# Tuning a minibinder against a Fis family transcriptional regulator

The target is a Fis family transcriptional regulator from Gammaproteobacteria.

Target sequence: MRKTDKKTENQLRVILTDVCNHALETYPGFQWLTHQVNYSSFPDSLRIVCVFDIRENLSHFLAEQGKPALDTLIHQKLNAAGIRLKKPASQIHYDTEESCALENNGQWAERLR

Starting binder: NNIILELVEYSIKEKGKKSAEVFTFRTEPDSKGRTTYVFSLIKGNLAQSVYYRGDDLEDLLKELAEDFVLQQ

Predicted complex (target, then binder):
């Protein structure tokens, strides 16, 4: 990684730590989040996945307009750090431990590929 | 299966190859003093981090220890 990529990765960790703590305190069933990025095609390659425990809790989150709210929070924090996503709604994803268990035998590496 | 266990298992199987693979673990407090565990894997231009604040960290560490022994 280049020196600037290391700086960007450090910024992402700070931002997404804050997002994770916010989500844990705000949304029932939220468990963890991850980011994946290829710095040769950043920022378009940035993928964020927010993971809930069960489908019911994710469905409730979506029914309460959680995706627009959380997408906007993440997008605003990234913009404040100078990271501008062209398609934030398609770069931020929502998933469940339940779906991974049923569809991928619980193997997150396979599912997140 | 736990994403943290998968990241650690991957790092062990790769044996820290000199292809610029880096695995790190950090604790990051937020502005309100809450702590998140951050597990990171970097390989070349690829980076992934998992952000986790579970009360079950001890249970996760026990699982990691058991998985390591079973994998030889």
């Amino acid at each position: 990684m280049r020196k600037t990529d290391k700086k960007t990765e450090n910024q992402l960790r700070v931002i997404l730590t804050d997002v994770c703590n916010h989500a844990l305190e705000t949304y029932p069933g939220f468990q963890w989040l991850t980011h994946q990025v290829n710095y040769s095609s950043f920022p378009d390659s940035l993928r964020i996945v927010c993971v809930f425990d069960i489908r019911e809790n994710l469905s409730h989150f979506l029914a309460e307009q959680g995706k627009p709210a959380l997408d906007t929070l993440i997008h605003q924090k990234l913009n404040a750090a100078g990271i501008r996503l062209k398609k934030p709604a398609s770069q931020i994803h929502y998933d469940t431990e339940e779906s991974c268990a049923l569809e991928n035998n619980g193997q997150w590496a396979e599912r997140l590929r | 299966n736990n994403i943290i266990l998968e990241l650690v298992e991957y790092s062990i199987k790769e044996k820290g190859k000199k292809s610029a693979e880096v695995f790190t673990f950090r604790t990051e407090p937020d502005s309100k003093g809450r702590t998140t565990y951050v597990f990171s894997l970097i390989k070349g231009n690829l980076a992934q981090s998992v952000y986790y604040r579970g009360d079950d960290l001890e249970d996760l560490l026990k699982e990691l220890a058991e998985d390591f022994v079973l994998q030889q």

All structures and outcomes here are computed: each verdict comes from a modelled interface, not an experiment.

## Design 1: I3L/R26K/A47Q

I3L/R26K/A47Q scores below the starting binder, which remains the running best. Leu3 keeps the old isoleucine's contacts with target Trp32 and Trp108 and adds Thr34 and Leu112. Gln47 gains a hydrogen bond to target Glu9, while Lys26 leaves a positive charge beside target Arg13. Elsewhere, binder Arg53 loses its salt bridge to target Glu25 and binder Ile42 leaves target Met1, losses that may outweigh the gains.

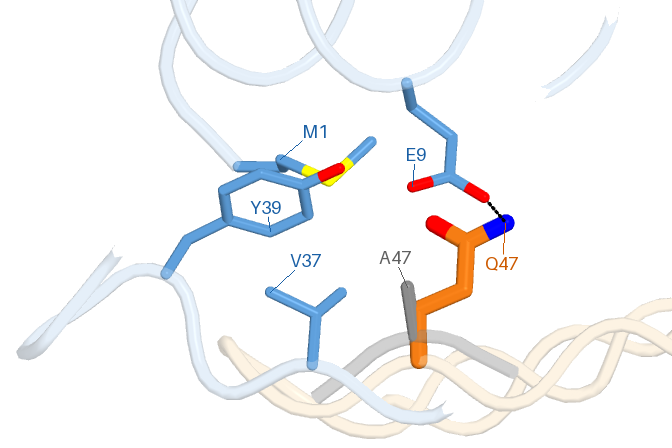
A47Q near target Glu9, Val37 and Tyr39, with the old side chain gray, the new one orange and target residues blue. Here and below, any dashes link polar atoms that lie close in one sampled model; the text counts only contacts that most of the models share.

## Design 2: E6F/N45W/L46G

E6F/N45W/L46G is predicted to be very damaging, and the binder can no longer be placed reliably. Phenylalanine cannot reproduce Glu6's hydrogen bonds to the backbone of target Trp108 and Ala109. Binder Asn45 pairs its backbone with target Tyr39, and Leu46 rests against target Asn38. A bulky tryptophan followed by a flexible glycine could unsettle this entry into the binder's fourth strand.

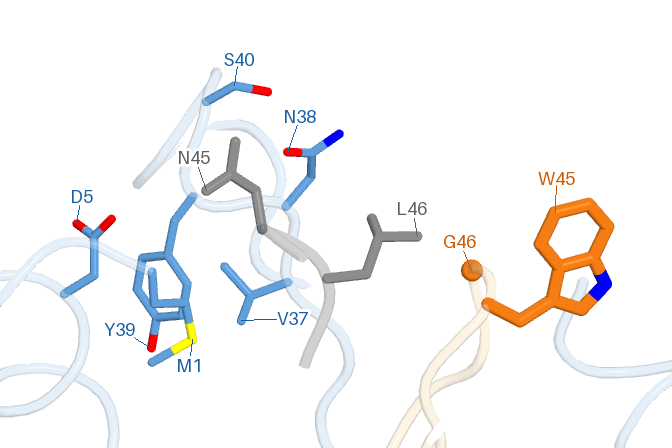
N45W/L46G overlaid on the earlier pose, near target Val37, Asn38 and Tyr39.

## Design 3: E6K/R53E

With E6K/R53E, the design scores far below the running best and has no dependable pose. Both swaps reverse a charge. Lys6 cannot accept the hydrogen bonds that glutamate takes from the target backbone. Binder Arg53 bonds to target Asn21, touches Leu24 and pairs with Glu25, so a glutamate there would probably turn attraction into repulsion.

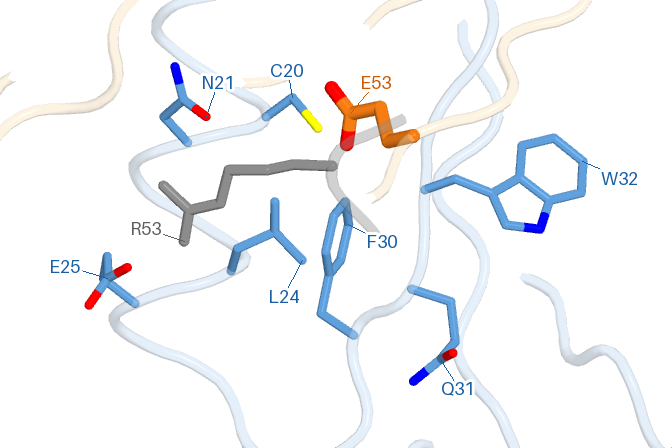
R53E overlaid on the earlier pose, near target Asn21, Leu24 and Glu25.

## Design 4: S49P/Y52H

S49P/Y52H is predicted to be severely damaging, leaving the binder's position uncertain. The backbone of binder Ser49 hydrogen-bonds to target Thr34 and His35, helping to join the two proteins strand to strand. Proline has no amide hydrogen to donate and fits such pairing poorly. His52 also offers target Trp32 a smaller ring than tyrosine does.

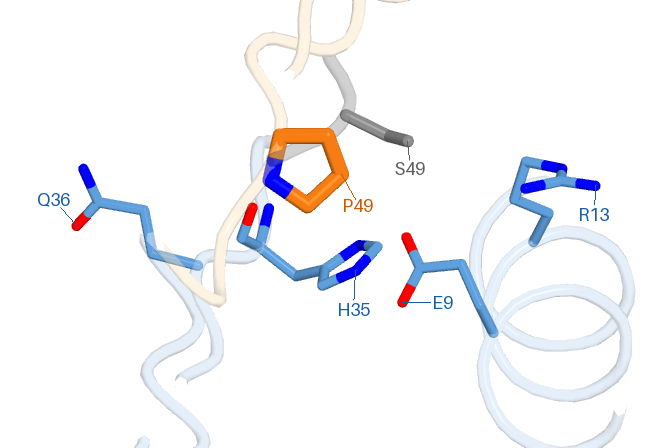
S49P overlaid on the earlier pose, near target His35 and Gln36.

## Design 5: R26E/R53K

R26E/R53K is predicted to be tolerated, scoring level with the running best without replacing it. Glu26 removes the positive charge beside target Arg13 but only grazes that residue. Lys53 gives up arginine's bonds to target Asn21 and Glu25 and just brushes Leu24. Either the swaps offset each other or neither matters much.

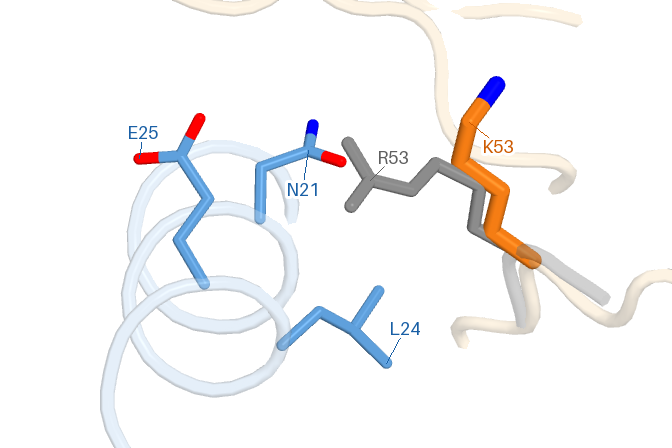
R53K beside target Asn21, Leu24 and Glu25.

## Design 6: N45M/Y51V

The N45M/Y51V design falls far below the running best, with no trustworthy placement on the target. Binder Tyr51 lies against Arg13, Leu16, Thr17 and Cys20 of a target helix and Leu33 and His35 of a target strand, and it hydrogen-bonds to His35. Valine is too short to span that site, a likely cause, although Met45 also alters the loop that pairs with target Tyr39.

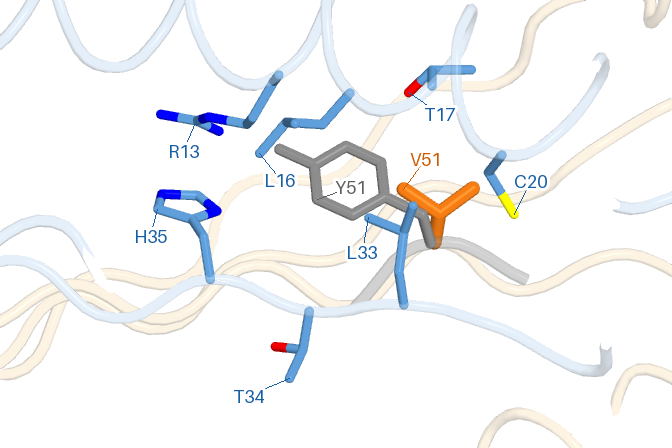
Y51V among target Arg13, Leu16, Thr17, Cys20, Leu33 and His35.

## Design 7: N1H/G44F

For N1H/G44F, the prediction is strongly damaging. His1 loses asparagine's contact with target Gly106, and Phe44, like the glycine, hardly reaches target Met1. The binder settles differently, with Ile3 leaving target Trp32 and Trp108 and Glu6 leaving target Gln107. Glycine permits backbone angles that other residues resist, so the loop at position 44 may be strained.

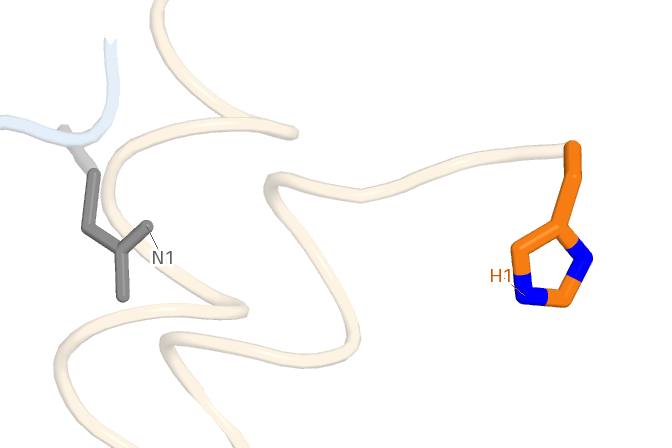
N1H with the old binder overlaid on the new pose and no target residue close enough to draw.

## Design 8: V38T/Q48N/Y51R

V38T/Q48N/Y51R scores far below the running best and yields no credible pose. Thr38 puts a polar group where valine meets target Arg13, and Asn48 shortens a side chain that bonds to target Thr34 and touches Gln36. Arg51 replaces the aromatic ring with a flexible, positive side chain, probably a poor match for a partly hydrophobic site bordered by Arg13.

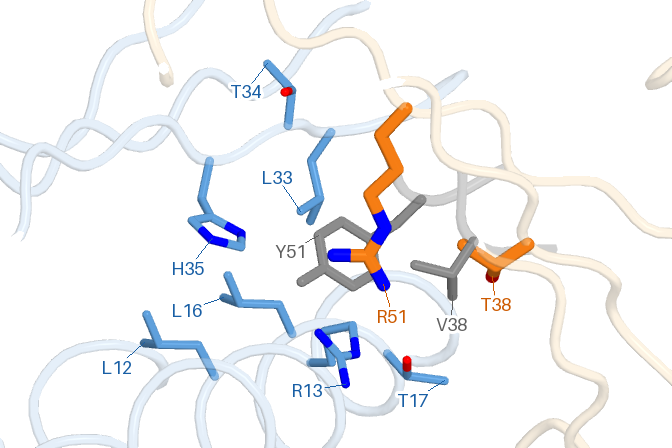
Y51R/V38T overlaid on the earlier pose, near target Arg13, Leu16, Thr17 and His35.

## Design 9: S40E/G44V

S40E/G44V is predicted to be highly damaging, and no reliable complex emerges. Binder Ser40 only skims target Arg13, as Gly44 does target Met1, so the contacts do not explain the result. A branched valine in place of the loop glycine could distort the binder itself.

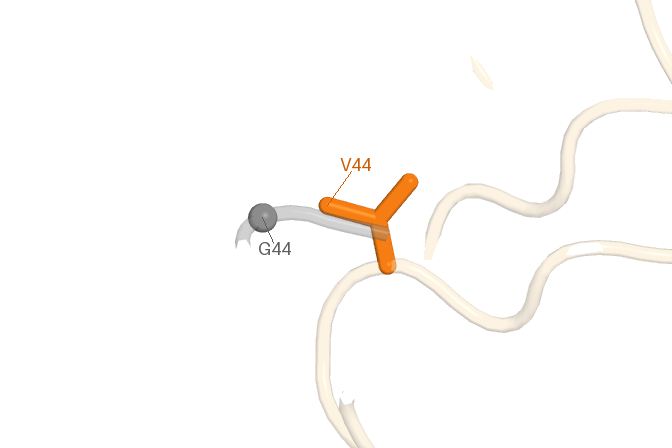
G44V overlaid on the earlier pose, with no target residue close enough to draw.

## Design 10: G44L/S49N/R53K

Combining G44L/S49N/R53K gives a design far below the running best, with an unresolved pose. R53K is tolerated alongside R26E, so suspicion falls more on the other swaps. Leu44 removes the loop glycine, and asparagine, which tends to disfavor strands, replaces Ser49 where it pairs with target His35.

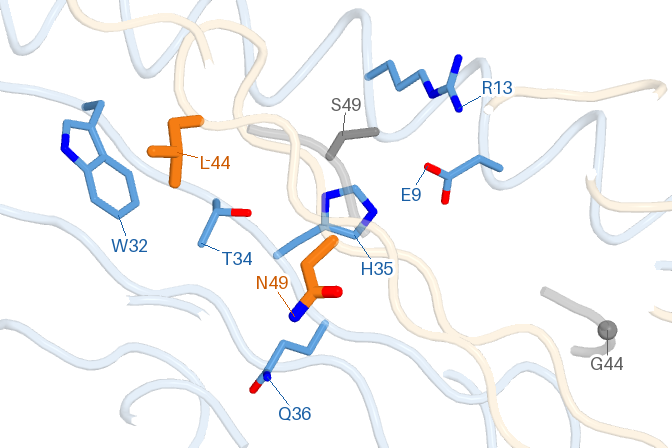
S49N/G44L, shown with target Thr34, His35 and Gln36.

## Design 11: A47V/Q48D/Y51M

A47V/Q48D/Y51M is predicted to be damaging. Val47 adds contacts with target Glu9, Val37 and Tyr39, but Asp48 loses glutamine's bond to target Thr34, and Met51 abandons the tyrosine's site for target Trp32. Binder Val50 now makes the backbone bonds to target Thr34 and His35, and binder Glu6 loses target Gln107 and Trp108. The strand appears to slip, perhaps because no tyrosine holds it in register.

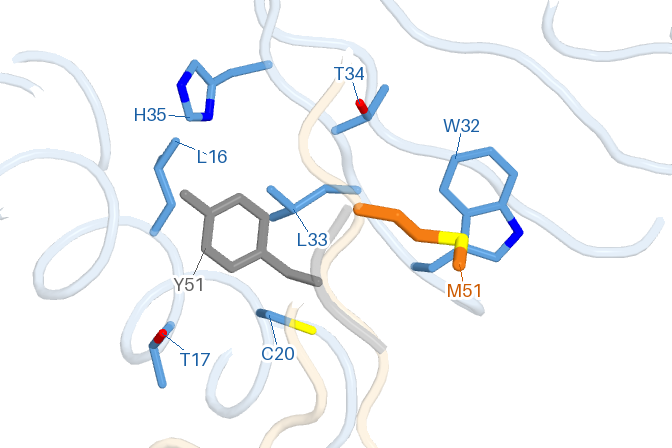
Y51M, shown with target Leu16, Thr17, Cys20, Trp32 and His35.

## Design 12: N1Q/R26T/A47E

N1Q/R26T/A47E comes out as tolerated, with no real change, so the starting binder is still the running best. Gln1 retains the contact with target Gly106, and Thr26 removes the charge beside target Arg13, which gains a salt bridge to binder Glu28. Glu47 hydrogen-bonds to target His35 and Tyr39, but sits near the equally negative target Glu9, which may cancel the benefit.

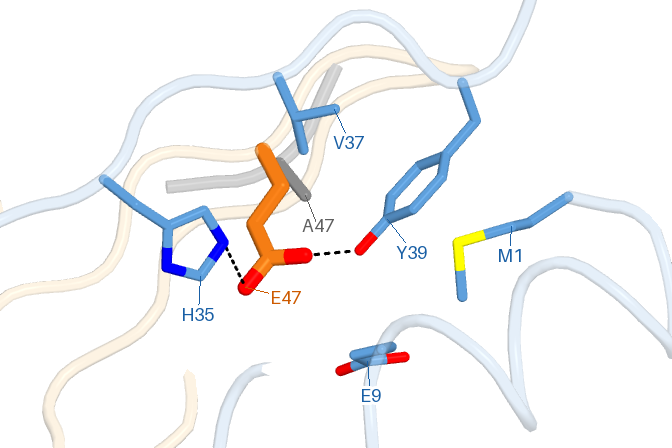
A47E beside target Glu9, His35, Val37 and Tyr39.

## Design 13: R26K/T35S/L70K

R26K/T35S/L70K is predicted to be strongly advantageous and becomes the running best, carrying all three swaps forward. None of the new side chains holds a lasting contact with the target, though position 26 no longer sets its charge against target Arg13.

The larger change lies elsewhere. Binder Ile3 leaves target Trp32 and Trp108, while binder Leu57 meets Trp32 and Leu60 meets both rings. Binder Glu63 now makes the contacts with target Gln107, Trp108 and Ala109 that Glu6 makes in the starting binder. The swaps seem to act indirectly, favoring an arrangement in which the binder's helix covers the tryptophans with leucines. No single swap can take the credit.

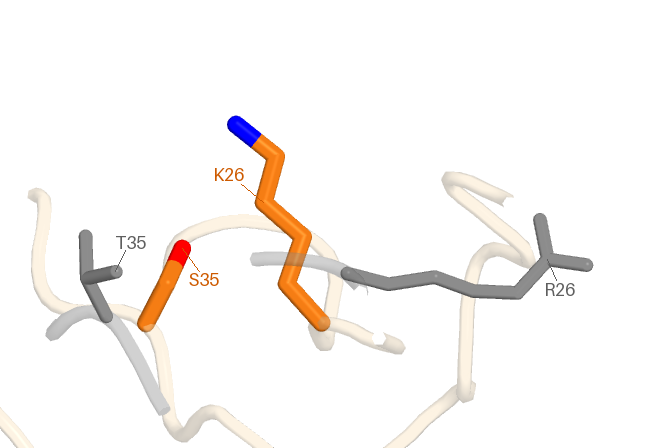
R26K/T35S with the old binder overlaid on the new pose and no target residue close enough to draw.

## Design 14: G44V/E63H

G44V/E63H scores far below the new running best. Val44 stays marginal to target Met1, while His63 loses glutamate's contacts with target Gln107, Trp108 and Ala109. Binder Leu57 and Leu60 leave target Trp32 and binder Ile3 returns to the tryptophans, suggesting a reversion toward the earlier arrangement. Either swap could be responsible.

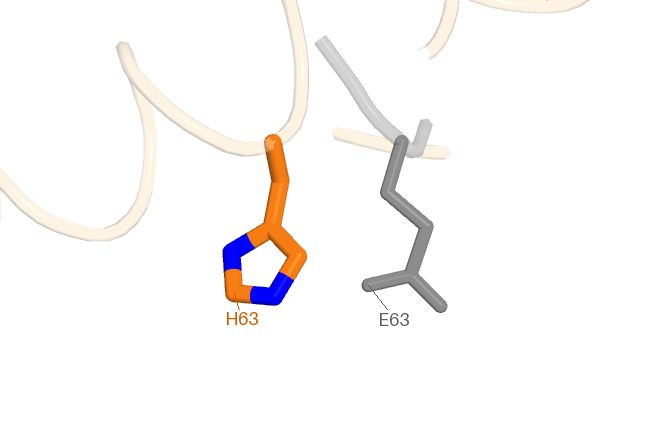
E63H with the old binder overlaid on the new pose and no target residue close enough to draw.

## Design 15: E63S/D67S

E63S/D67S scores above the running best and takes its place, so both serines are kept. Ser63 gives up the hydrogen bonds to the backbone of target Trp108 and Ala109, Ser67 gives up a salt bridge to target Arg113, and binder Leu64 leaves Trp108. In exchange, binder Ile3 reaches target Asp18, and Leu5 meets target Arg13 and Val14.

Smaller, uncharged side chains may let the binder settle better against the target helix. Glu63's bonds are evidently dispensable here, so their loss alone is unlikely to explain G44V/E63H.

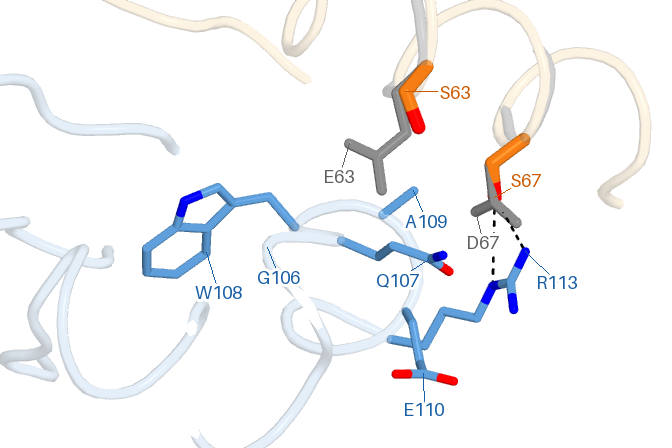
E63S/D67S near target Gln107, Trp108, Ala109 and Arg113.

## Design 16: A47R/S49R/Y51I

A47R/S49R/Y51I is predicted to be very damaging. Both arginines form salt bridges with target Glu9, and the strand pairing survives, but Arg49 also presses against the positive target Arg13. Ile51 keeps target Leu16, Thr17 and Cys20 while losing tyrosine's contacts with Arg13 and His35. Binder Ile3 and Leu5 lose contacts with the target helix too. The new salt bridges apparently cannot pay for the lost packing.

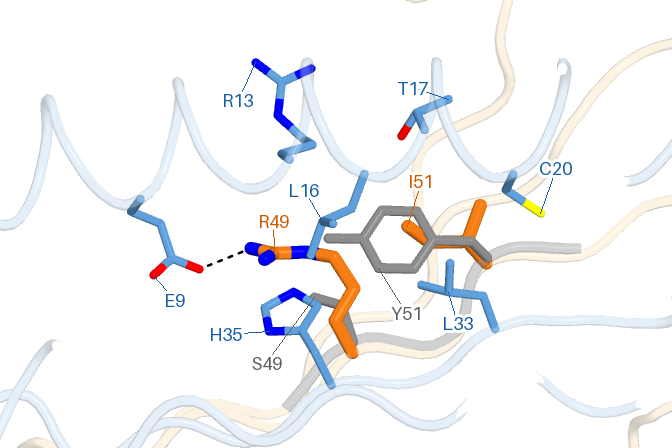
Y51I/S49R near target Glu9, Arg13, Leu16, Thr17 and His35.

## Design 17: S40T/A47S/Q48M

The swaps S40T/A47S/Q48M are predicted to be tolerated, bringing no clear change, and are not kept. Thr40 loses serine's hydrogen bond to target Arg13, while Ser47 gains one to target Glu9. Met48 keeps glutamine's contact with target Gln36 and extends to Leu112. The backbone pairing holds, and these modest trades seem to balance.

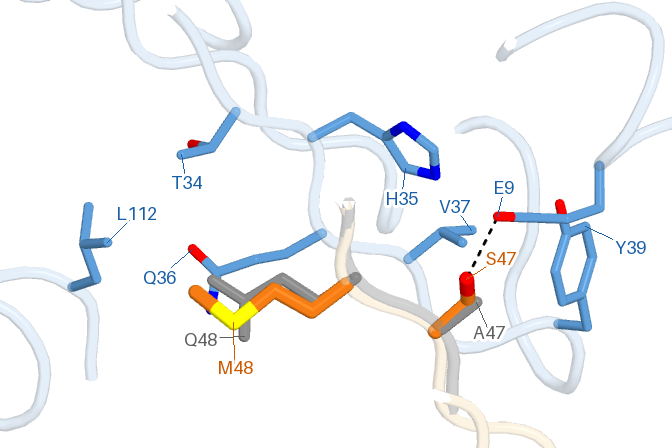
A47S/Q48M near target Glu9, Gln36, Val37 and Leu112.

## The resulting binder

The best design overall is Design 15, which carries R26K/T35S/E63S/D67S/L70K. It scores far above the starting binder, and its interface is modelled with confidence.

Final sequence: NNIILELVEYSIKEKGKKSAEVFTFKTEPDSKGRSTYVFSLIKGNLAQSVYYRGDDLEDLLKSLAESFVKQQ

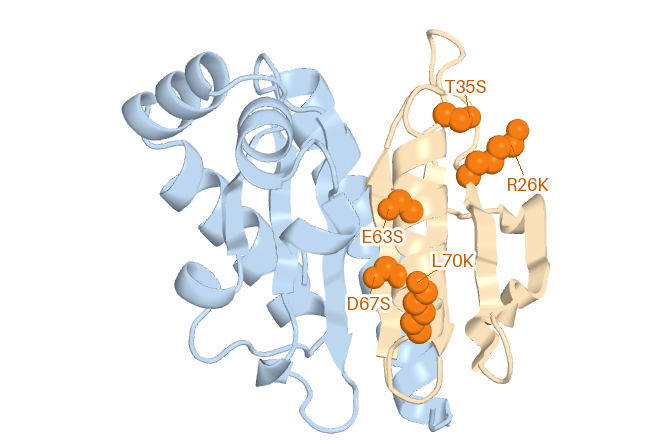
The whole final complex, with the target pale blue, the binder pale orange and side chains that differ from the start as orange spheres.

## What this target wants

The predictions favor a binder that pairs backbone to backbone with the target's exposed strand: binder Asn45, Ala47, Ser49 and Tyr51 with target Tyr39, Val37, His35 and Leu33. Position 51 appears to need a large aromatic side chain that can also hydrogen-bond to target His35. Positions 47 and 48 allow some variety, including serine or glutamate at 47 and methionine at 48.

Around that strand, the models favor hydrophobic cover. Binder Val50, Leu57 and Leu60 lie over target Trp32, with Leu60 also reaching Trp108, while binder Ile3, Leu5, Phe25 and Val38 meet the target helix around Arg13. Positive binder residues, Arg34 and Arg53, complement target Glu25, and small neutral residues suit binder positions 63 and 67.

The predictions argue against replacing binder Tyr51, Ser49 or Gly44. Every design that does so scores lower, though always with other swaps present. They also discourage trading packing for extra salt bridges, since a design can gain polar contacts and still lose predicted binding strength.